# Swaps in a nanobody against a Sagittula lipocalin-like protein

The target is a lipocalin-like domain-containing protein from Sagittula.

Target sequence: MLAACSVAPKAPLSPVPVRNPTTAVASQVNADPARVQGQWVVVQSSKAVAGTPVRIGNGALQIGSDAQAFVARGQGRFASGDTEVWVHWLDDDDRTVAMGTPDGAWFAILDRTGRPGERLNAARDILGWYGYDLSRVMK

Starting nanobody, numbered sequentially along the chain: EVQLVESGGGLVQAGGSLGLSCSASGLTSSIYAMGWYRQAPGKQREFVARIKRDGKTLYADTVKGRFTISRDNAKNTVYLQMNSLKPEDTAVYYCSSDTTDRKEYWGQGTLVTVSS

Predicted complex (target, then binder):
């Protein structure tokens, strides 16, 4: 593929965290591991384009071809490599989930159907409330 | 060994109906949810329907109103009744299971072909 856009072929380094570290942050304590397991699709994320398949289960989080450990710590928090992934919101039907890393490495909004509808606005608002910079969504 | 076995696929004319079933065997823990996904040639696998152990269901917008997922609690079996079938429903349909011990299982797939 020829990358003709002047902004698209930048170096893959991103030293700026995607979350304001001075903003208070919390996880959804009732986001039990069973509720997040299964198949998802990226709707918006700072690390993967919309439509990227996601699988959660068998001790792993797989986003596209990238897989990492995903070990429950309770209260909607998961150890994942050298960071922690927090579920910030999971809708009542386990359909749409907003998650991210409080250290500011990345965030994601996932949906089982890929088309969250009104749930996208809720997910974006909650991530914004917790200090995530939604302008960092990967296109 | 855990096995999910789909059945019920085949050839049907547009406007027709098919029922799929999927039975899980060899499980070492309870099922939290079962579901159906489909993949047409050259396309990405897409979500069709899911049913949780409490009976709550979720459907893709493209099948809502035409497809019905149901579950037989005693048999670890999930069903997909497909009505008003369209050629764009042609795909391999896969059954999936998520267990309470956070394991994910898949069936081999069953082909559904909807002809004009």

All structures, and all calls on whether a swap strengthens, weakens or preserves binding, are computed rather than measured.

## CDR2 and the middle of CDR3

Lys52Tyr, in CDR2 of the starting template: probably a far worse binder, by prediction. The binder's Lys52 lies against target Asp94 and forms a salt bridge with it, while the mutant cannot be placed reliably on the target. Tyrosine is bulkier and uncharged, so it plausibly suits this acidic loop poorly. The template keeps its lysine.

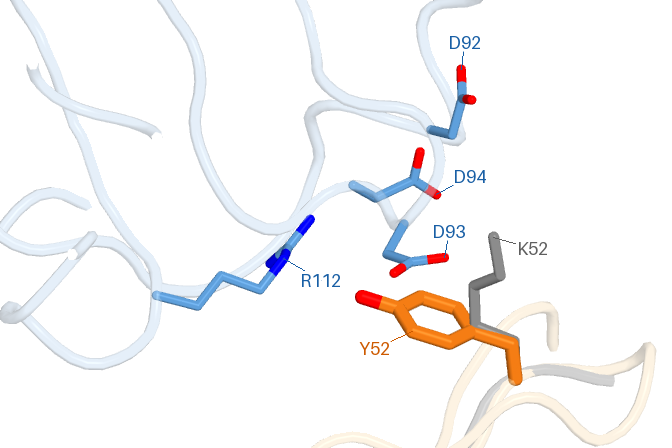
Lys52Tyr laid onto the template's pose, with the old side chain in gray, the new one in orange, and target Asp92, Asp93, Asp94 and Arg112 in blue. In every panel, a dashed line is a polar contact in that particular model; the text counts only contacts that most of the models share.

In this binder, Arg53Ser with Arg102Asn boosts predicted binding. Neither residue at CDR2 position 53 holds a steady contact. In CDR3, Arg102 rests on target Pro33 and Gln37 and makes a backbone-to-backbone hydrogen bond with target Asn58. Asn102 gives up Gln37, keeps the rest and adds a hydrogen bond to the backbone of target Ala34. Elsewhere, binder Asp61 gains a salt bridge with target Arg115. Neither swap can take the credit alone, and both enter the template.

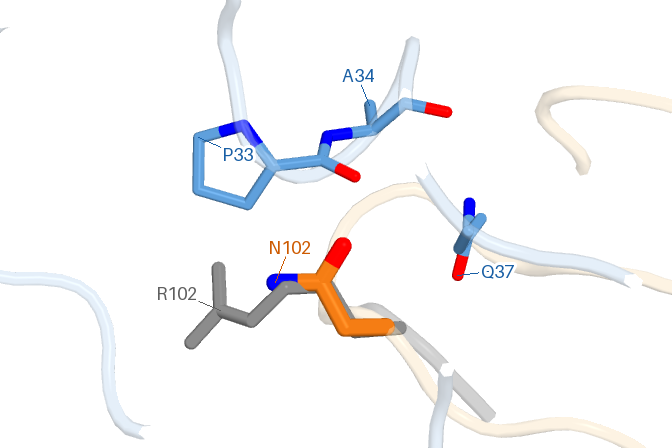
Arg102Asn beside target Pro33, Ala34 and Gln37.

Where Asp101Thr is made, the binder's predicted affinity drops steeply. This CDR3 position has no stable contact with the target before or after the swap, so the contacts do not explain the loss. An effect on the loop's own shape is one possibility. Asp101 stays.

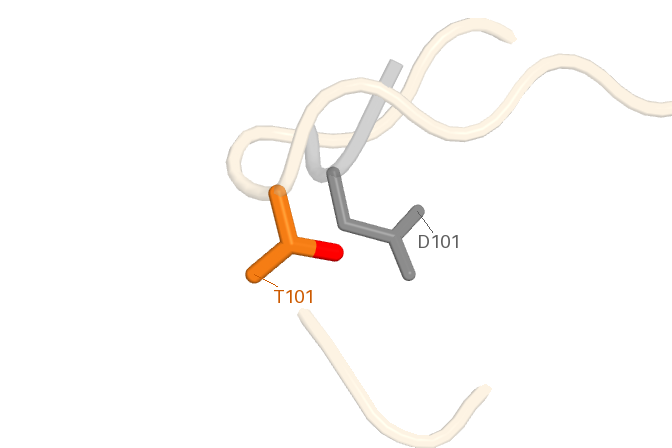
Asp101Thr, with no target residue near enough to be drawn.

Thr99Ala with Asn102His, both in CDR3: expected to be a worse binder. Thr99 has a backbone hydrogen bond to target Gln37, whereas Ala99 only grazes target Ala34 and Gln37. His102 retains the contacts with target Pro33 and Asn58 but lacks the bond to Ala34. Binder Arg50 gains links to target Ala34 and Asp94, and binder Lys52 to the backbone of target Asp92. Meanwhile binder Leu58 leaves target Thr113, and the Asp61 salt bridge breaks. The new polar contacts apparently do not make up for the losses, and neither swap is kept.

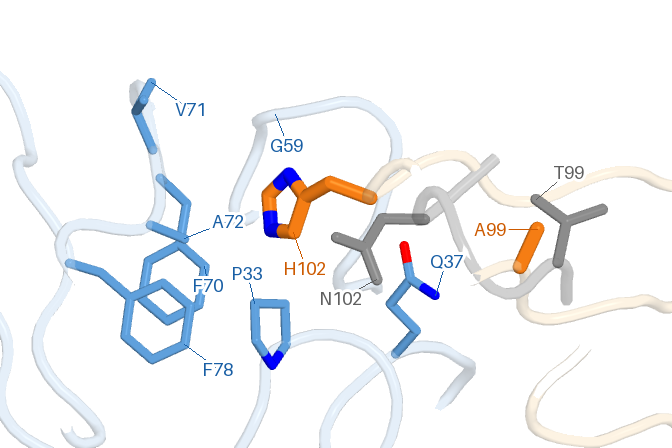
Asn102His and Thr99Ala, with target residues including Pro33, Gln37, Gly59 and Phe70.

## The flanks of CDR3 and the neighbouring loops

In this binder, Glu104Gln reduces modelled binding. The backbone hydrogen bond from this CDR3 position to target Asn58 survives, and glutamine adds a bond to the backbone of target Ile56, but binder Asp61 parts from target Arg115. Glu104 pairs with target Arg55 in the starting complex, so its negative charge may matter. That reading is tentative, because the current template does not show the pairing. Glu104 is retained.

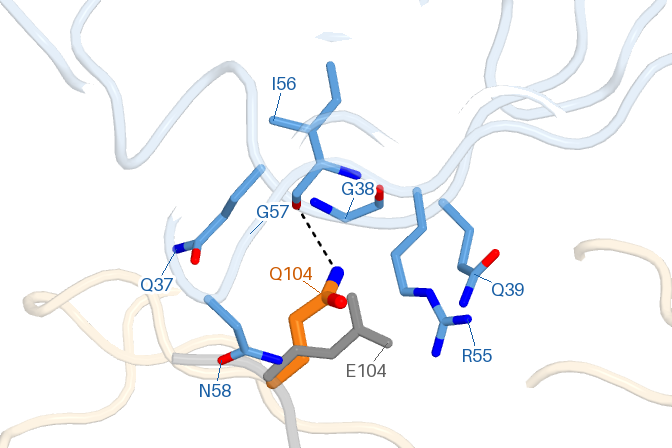
Glu104Gln among target Gln39, Arg55, Ile56 and Asn58.

Where Tyr32Ile and Lys103Pro are made together, computed affinity falls sharply. In CDR1, Tyr32 lies against target Ala34 and Arg35 and hydrogen-bonds to target Asp94, linking a helix to the acidic loop. In CDR3, Lys103 only brushes target Gln37 and Asn58. No dependable complex emerges for the mutant. Isoleucine lacks the ring and hydroxyl, and proline restricts the backbone between residues that bond to Asn58, so either swap could be responsible. Both are dropped.

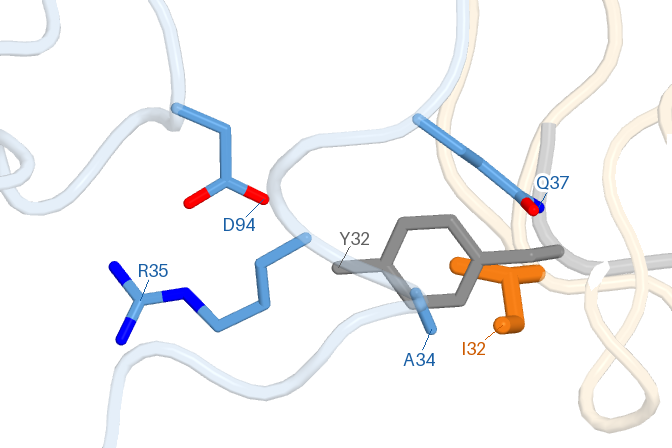
Tyr32Ile facing target Ala34, Arg35, Gln37 and Asp94.

Arg50Tyr with Asp98Trp: predicted to be a much worse binder. Arg50, in CDR2, sits against target Arg112 despite their shared positive charge. Tyr50 keeps that contact without the charge and bonds to the backbone of target Asp93 and Asp94. In CDR3, Trp98 meets target Gln37 as Asp98 does. The Asp61 salt bridge is lost, but the local contacts look harmless and do not account for so large a decline. The template is unchanged.

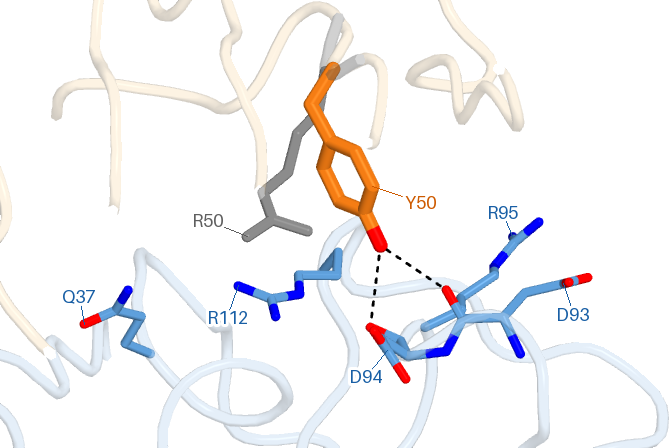
Arg50Tyr near target Asp93, Asp94, Arg95 and Arg112.

In this binder, Leu58Trp with Glu104Ala greatly reduces predicted binding. Leu58, in CDR2, nestles against target Arg95, Arg112 and Thr113, and Glu104 has its backbone bond to target Asn58. The mutant's position on the target is uncertain. Tryptophan may be too large for the leucine's space, and alanine removes a charge, but the two effects cannot be separated. Neither swap goes forward.

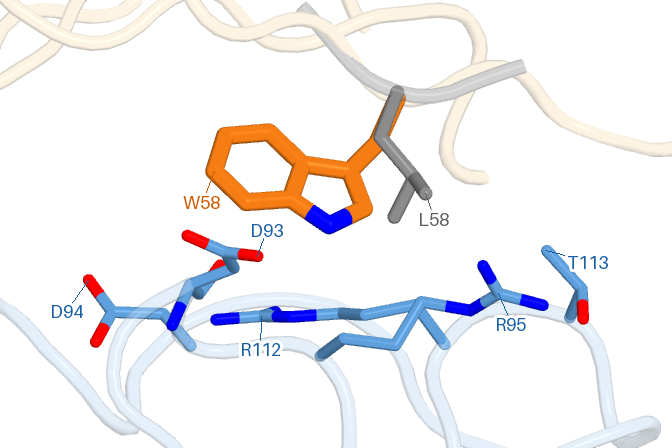
Leu58Trp with target Arg95, Arg112, Thr113 and nearby Asp93 and Asp94.

## CDR3 along target Pro33 and Gln37

Where Asn102Met is made, the binder's predicted affinity climbs steeply. Methionine gives up the hydrogen bond to target Ala34 but lies against both Pro33 and Gln37 of the target, and the backbone bond to target Asn58 holds. As this is a lone swap, the gain belongs to position 102. A flexible, nonpolar side chain probably covers the proline ring and the glutamine's methylene groups better than a short amide does. Met102 joins the template.

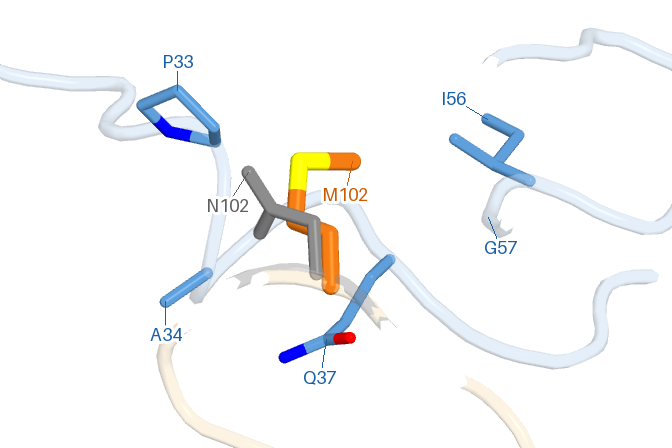
Asn102Met beside target Pro33, Ala34, Gln37, Ile56 and Gly57.

Met102Pro: computed to be a far worse binder. Proline has no backbone NH to donate, and the bond to target Asn58 disappears, leaving only glancing contact with that residue and with target Pro33 and Gln37. Binder Thr99 loses its bond to Gln37, binder Gln44 its bond to target Gly51, and binder Leu58 its contact with target Thr113. New polar contacts from binder Arg50, Lys52 and Asp98 do not compensate. The backbone pairing seems to help seat the whole loop, and Met102 stays.

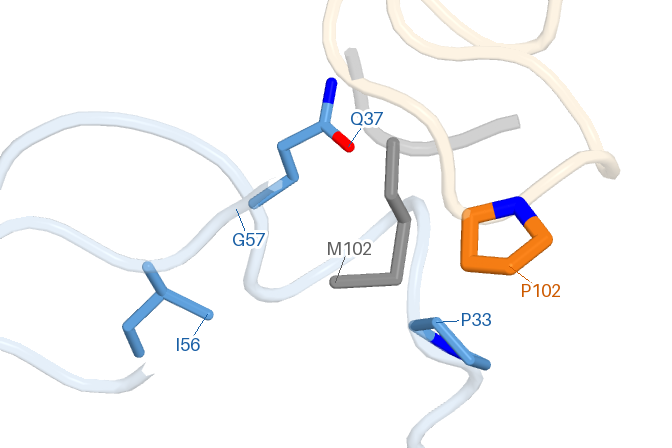
Met102Pro with target Pro33, Gln37, Ile56 and Gly57.

In this binder, Thr99His with Met102His sharply reduces expected binding. His99 merely skims target Ala34 and Gln37, without the threonine's backbone bond. His102 keeps target Pro33 and Asn58 but no longer covers Gln37. Both swaps thus loosen the hold on the same glutamine, a plausible cause of the decline, though their shares are unknown. The template keeps Thr99 and Met102.

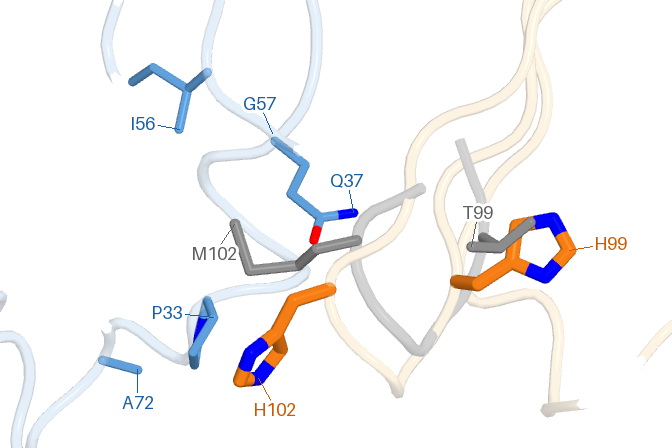
Met102His and Thr99His near target Pro33, Gln37, Ile56, Gly57 and Ala72.

Where Asp98Pro and Thr99Ile are made, modelled affinity plunges. In the template both positions engage target Gln37, Asp98 by resting on it and Thr99 through a backbone hydrogen bond. The mutant yields no trustworthy bound structure, so its contacts cannot be read. A proline next to a bulky branched residue may distort the start of CDR3. The pair is set aside.

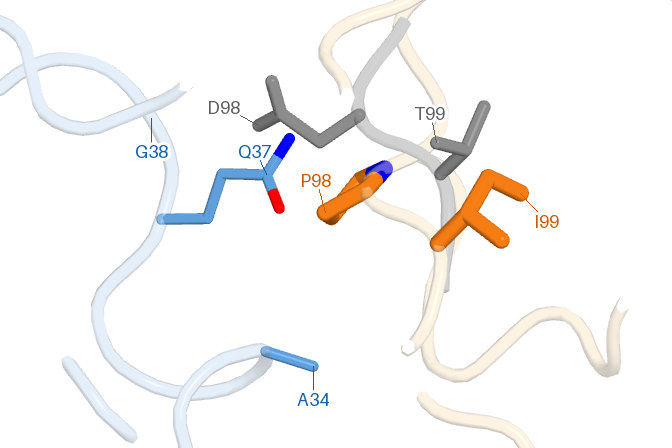
Asp98Pro and Thr99Ile beside target Ala34, Gln37 and Gly38.

Leu58Tyr with Met102His: probably a much weaker binder, as modelled. The swaps replace the leucine lying on target Arg95, Arg112 and Thr113 and the methionine lying on target Pro33 and Gln37, and the mutant has no well-defined placement. Every mutant with an aromatic at binder position 58 or histidine at 102 has fared poorly, but each carries a second swap, so neither feature is isolated. The template stands.

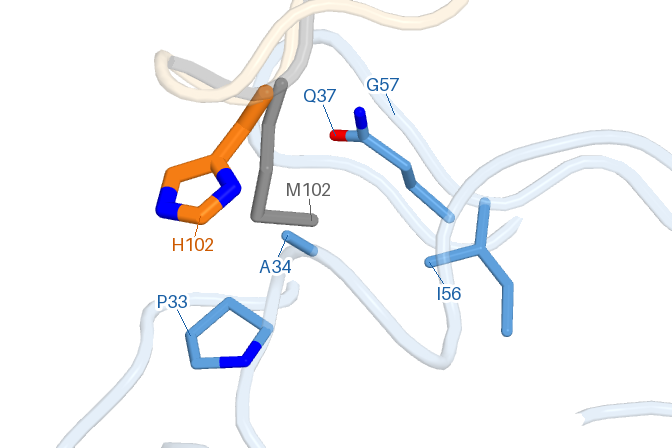
Met102His with target Pro33, Ala34, Gln37, Ile56 and Gly57.

In this binder, Met102Thr with Lys103Leu boosts computed binding. Thr102 preserves the contacts with target Pro33 and Gln37 and the backbone bond to target Asn58. Leu103, like the lysine, hardly reaches Gln37 and Asn58. The unchanged contacts leave the gain unexplained, although a beta-branched threonine might favor an extended backbone suited to this pairing. Both swaps pass into the template, with no way to divide the credit.

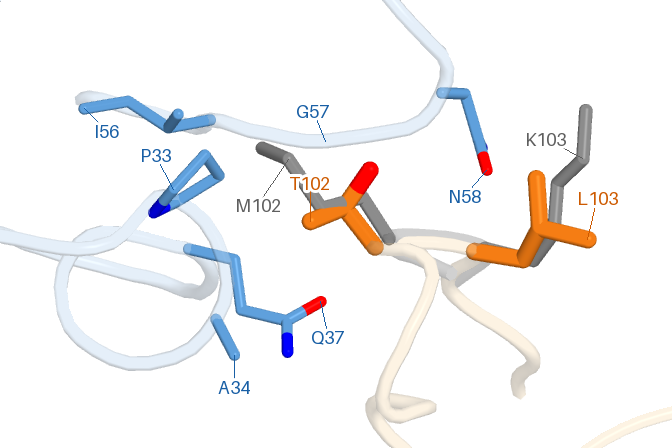
Met102Thr and Lys103Leu among target Pro33, Gln37, Gly57 and Asn58.

## Around the target's helix and Arg112

Where Tyr32Leu and Arg50Gly are made, predicted affinity falls a long way. Leucine cannot reproduce the tyrosine's hydrogen bond to target Asp94 and may fit less well on target Ala34 and Arg35. Glycine leaves no side chain to lean on target Arg112. These are inferences from the template, since the mutant cannot be positioned with confidence. Neither swap is adopted.

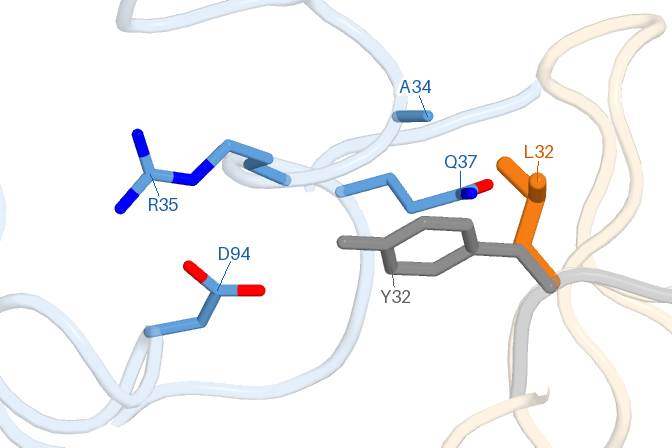
Tyr32Leu laid onto the template's pose, with target Ala34, Arg35, Gln37 and Asp94.

Thr102Phe with Leu103Lys: predicted to be a worse binder. Phe102 keeps the threonine's contacts and spreads onto target Ile56, Gly57 and Gly59, while the restored Lys103 remains at the fringe of the interface. Touching more of the target is therefore no guarantee of improvement. The cost could lie in the ring's bulk or in losing the leucine. Thr102 and Leu103 remain.

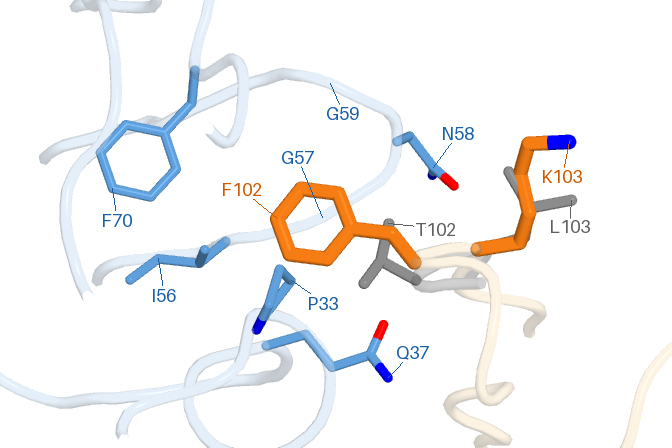
Thr102Phe and Leu103Lys with target Pro33, Gln37, Ile56, Gly57, Asn58 and Gly59.

In this binder, Arg50Asn strongly reduces predicted binding. The shorter asparagine has no lasting contact with the target, where arginine lies along target Arg112, and binder Leu58 also loses target Thr113. This lone swap suggests that the arginine's packing is worth more than relief from charge repulsion. Arginines can stack through their flat guanidinium groups, and the nearby acidic loop may offset their charge. Arg50 stays.

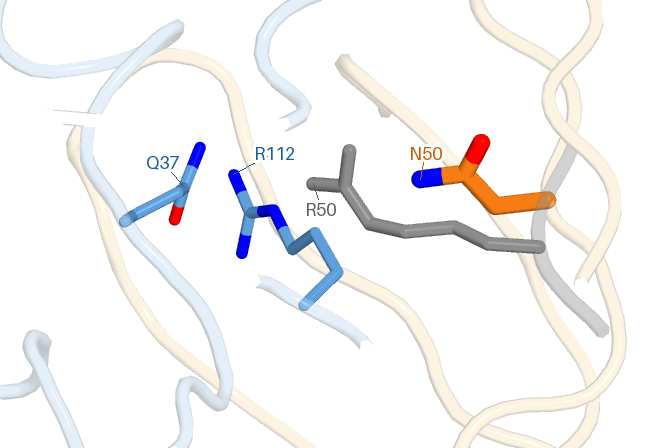
Arg50Asn with target Gln37 and Arg112.

Where Tyr32Asn and Asp98Asn are made, expected affinity drops heavily. No reliable binding arrangement is found for this mutant. Asn32 is probably too short to cover target Ala34 and Arg35 while reaching target Asp94, as tyrosine does. Asn98 keeps the shape of the aspartate that rests on target Gln37 but removes its charge. Either could contribute, and the template takes neither.

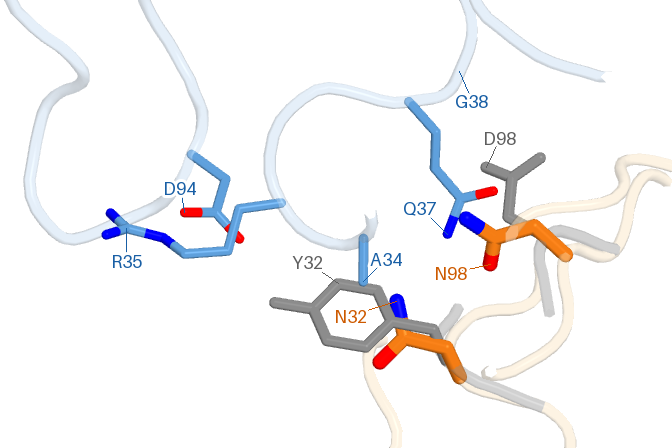
Tyr32Asn and Asp98Asn laid onto the template's pose, with target Ala34, Arg35, Gln37, Gly38 and Asp94.

## The whole interface

The best design carries Arg53Ser, Arg102Thr and Lys103Leu. It is predicted to bind far better than the starting nanobody, and its interface is modelled with confidence.

Final sequence: EVQLVESGGGLVQAGGSLGLSCSASGLTSSIYAMGWYRQAPGKQREFVARIKSDGKTLYADTVKGRFTISRDNAKNTVYLQMNSLKPEDTAVYYCSSDTTDTLEYWGQGTLVTVSS

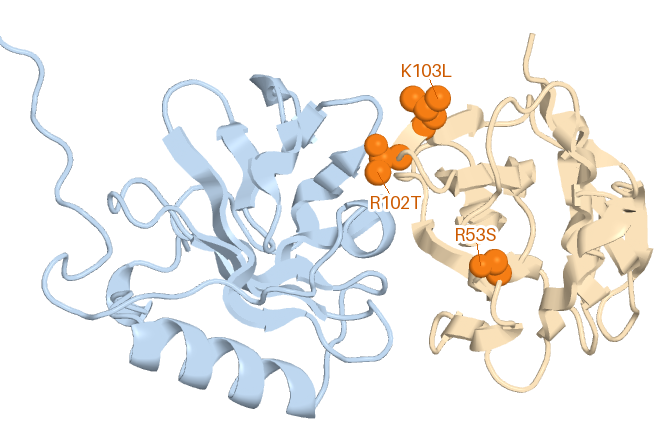
The whole final complex, with the target in pale blue, the binder in pale orange and the side chains that differ from the start as orange spheres.

The predictions favor a CDR3 that holds this target through backbone hydrogen bonds, from binder Thr99 to target Gln37 and from binder positions 102 and 104 to target Asn58. At 102 they favor a modestly sized, uncharged side chain that covers both Pro33 and Gln37 of the target: methionine, or better still threonine paired with Leu103. Proline there is strongly disfavored, and histidine and phenylalanine appear only in losing pairs. Binder Glu104, which finally meets target Gln39 and Arg55, is best left acidic. Asp98 against target Gln37 is worth keeping, as is Asp101 despite its lack of steady contact.

Around the target's acidic loop, the favored binder has Tyr32 spanning target Ala34, Arg35 and Asp94, and a positive Lys52 paired with Asp94. It keeps a long Arg50 against target Arg112 and an aliphatic Leu58 on target Arg95, Arg112 and Thr113. Binder Lys56 pairs with target Asp93, framework Tyr37 and Trp106 rest on target Gln39, and framework Phe47 rests on Thr113, though no mutant tests these. The predictions argue against trading Lys52 for tyrosine or shortening Arg50 just because it faces a like charge. Less directly, from paired swaps, they also discourage smaller residues at binder position 32, aromatics at 58, and prolines at 98 or 103.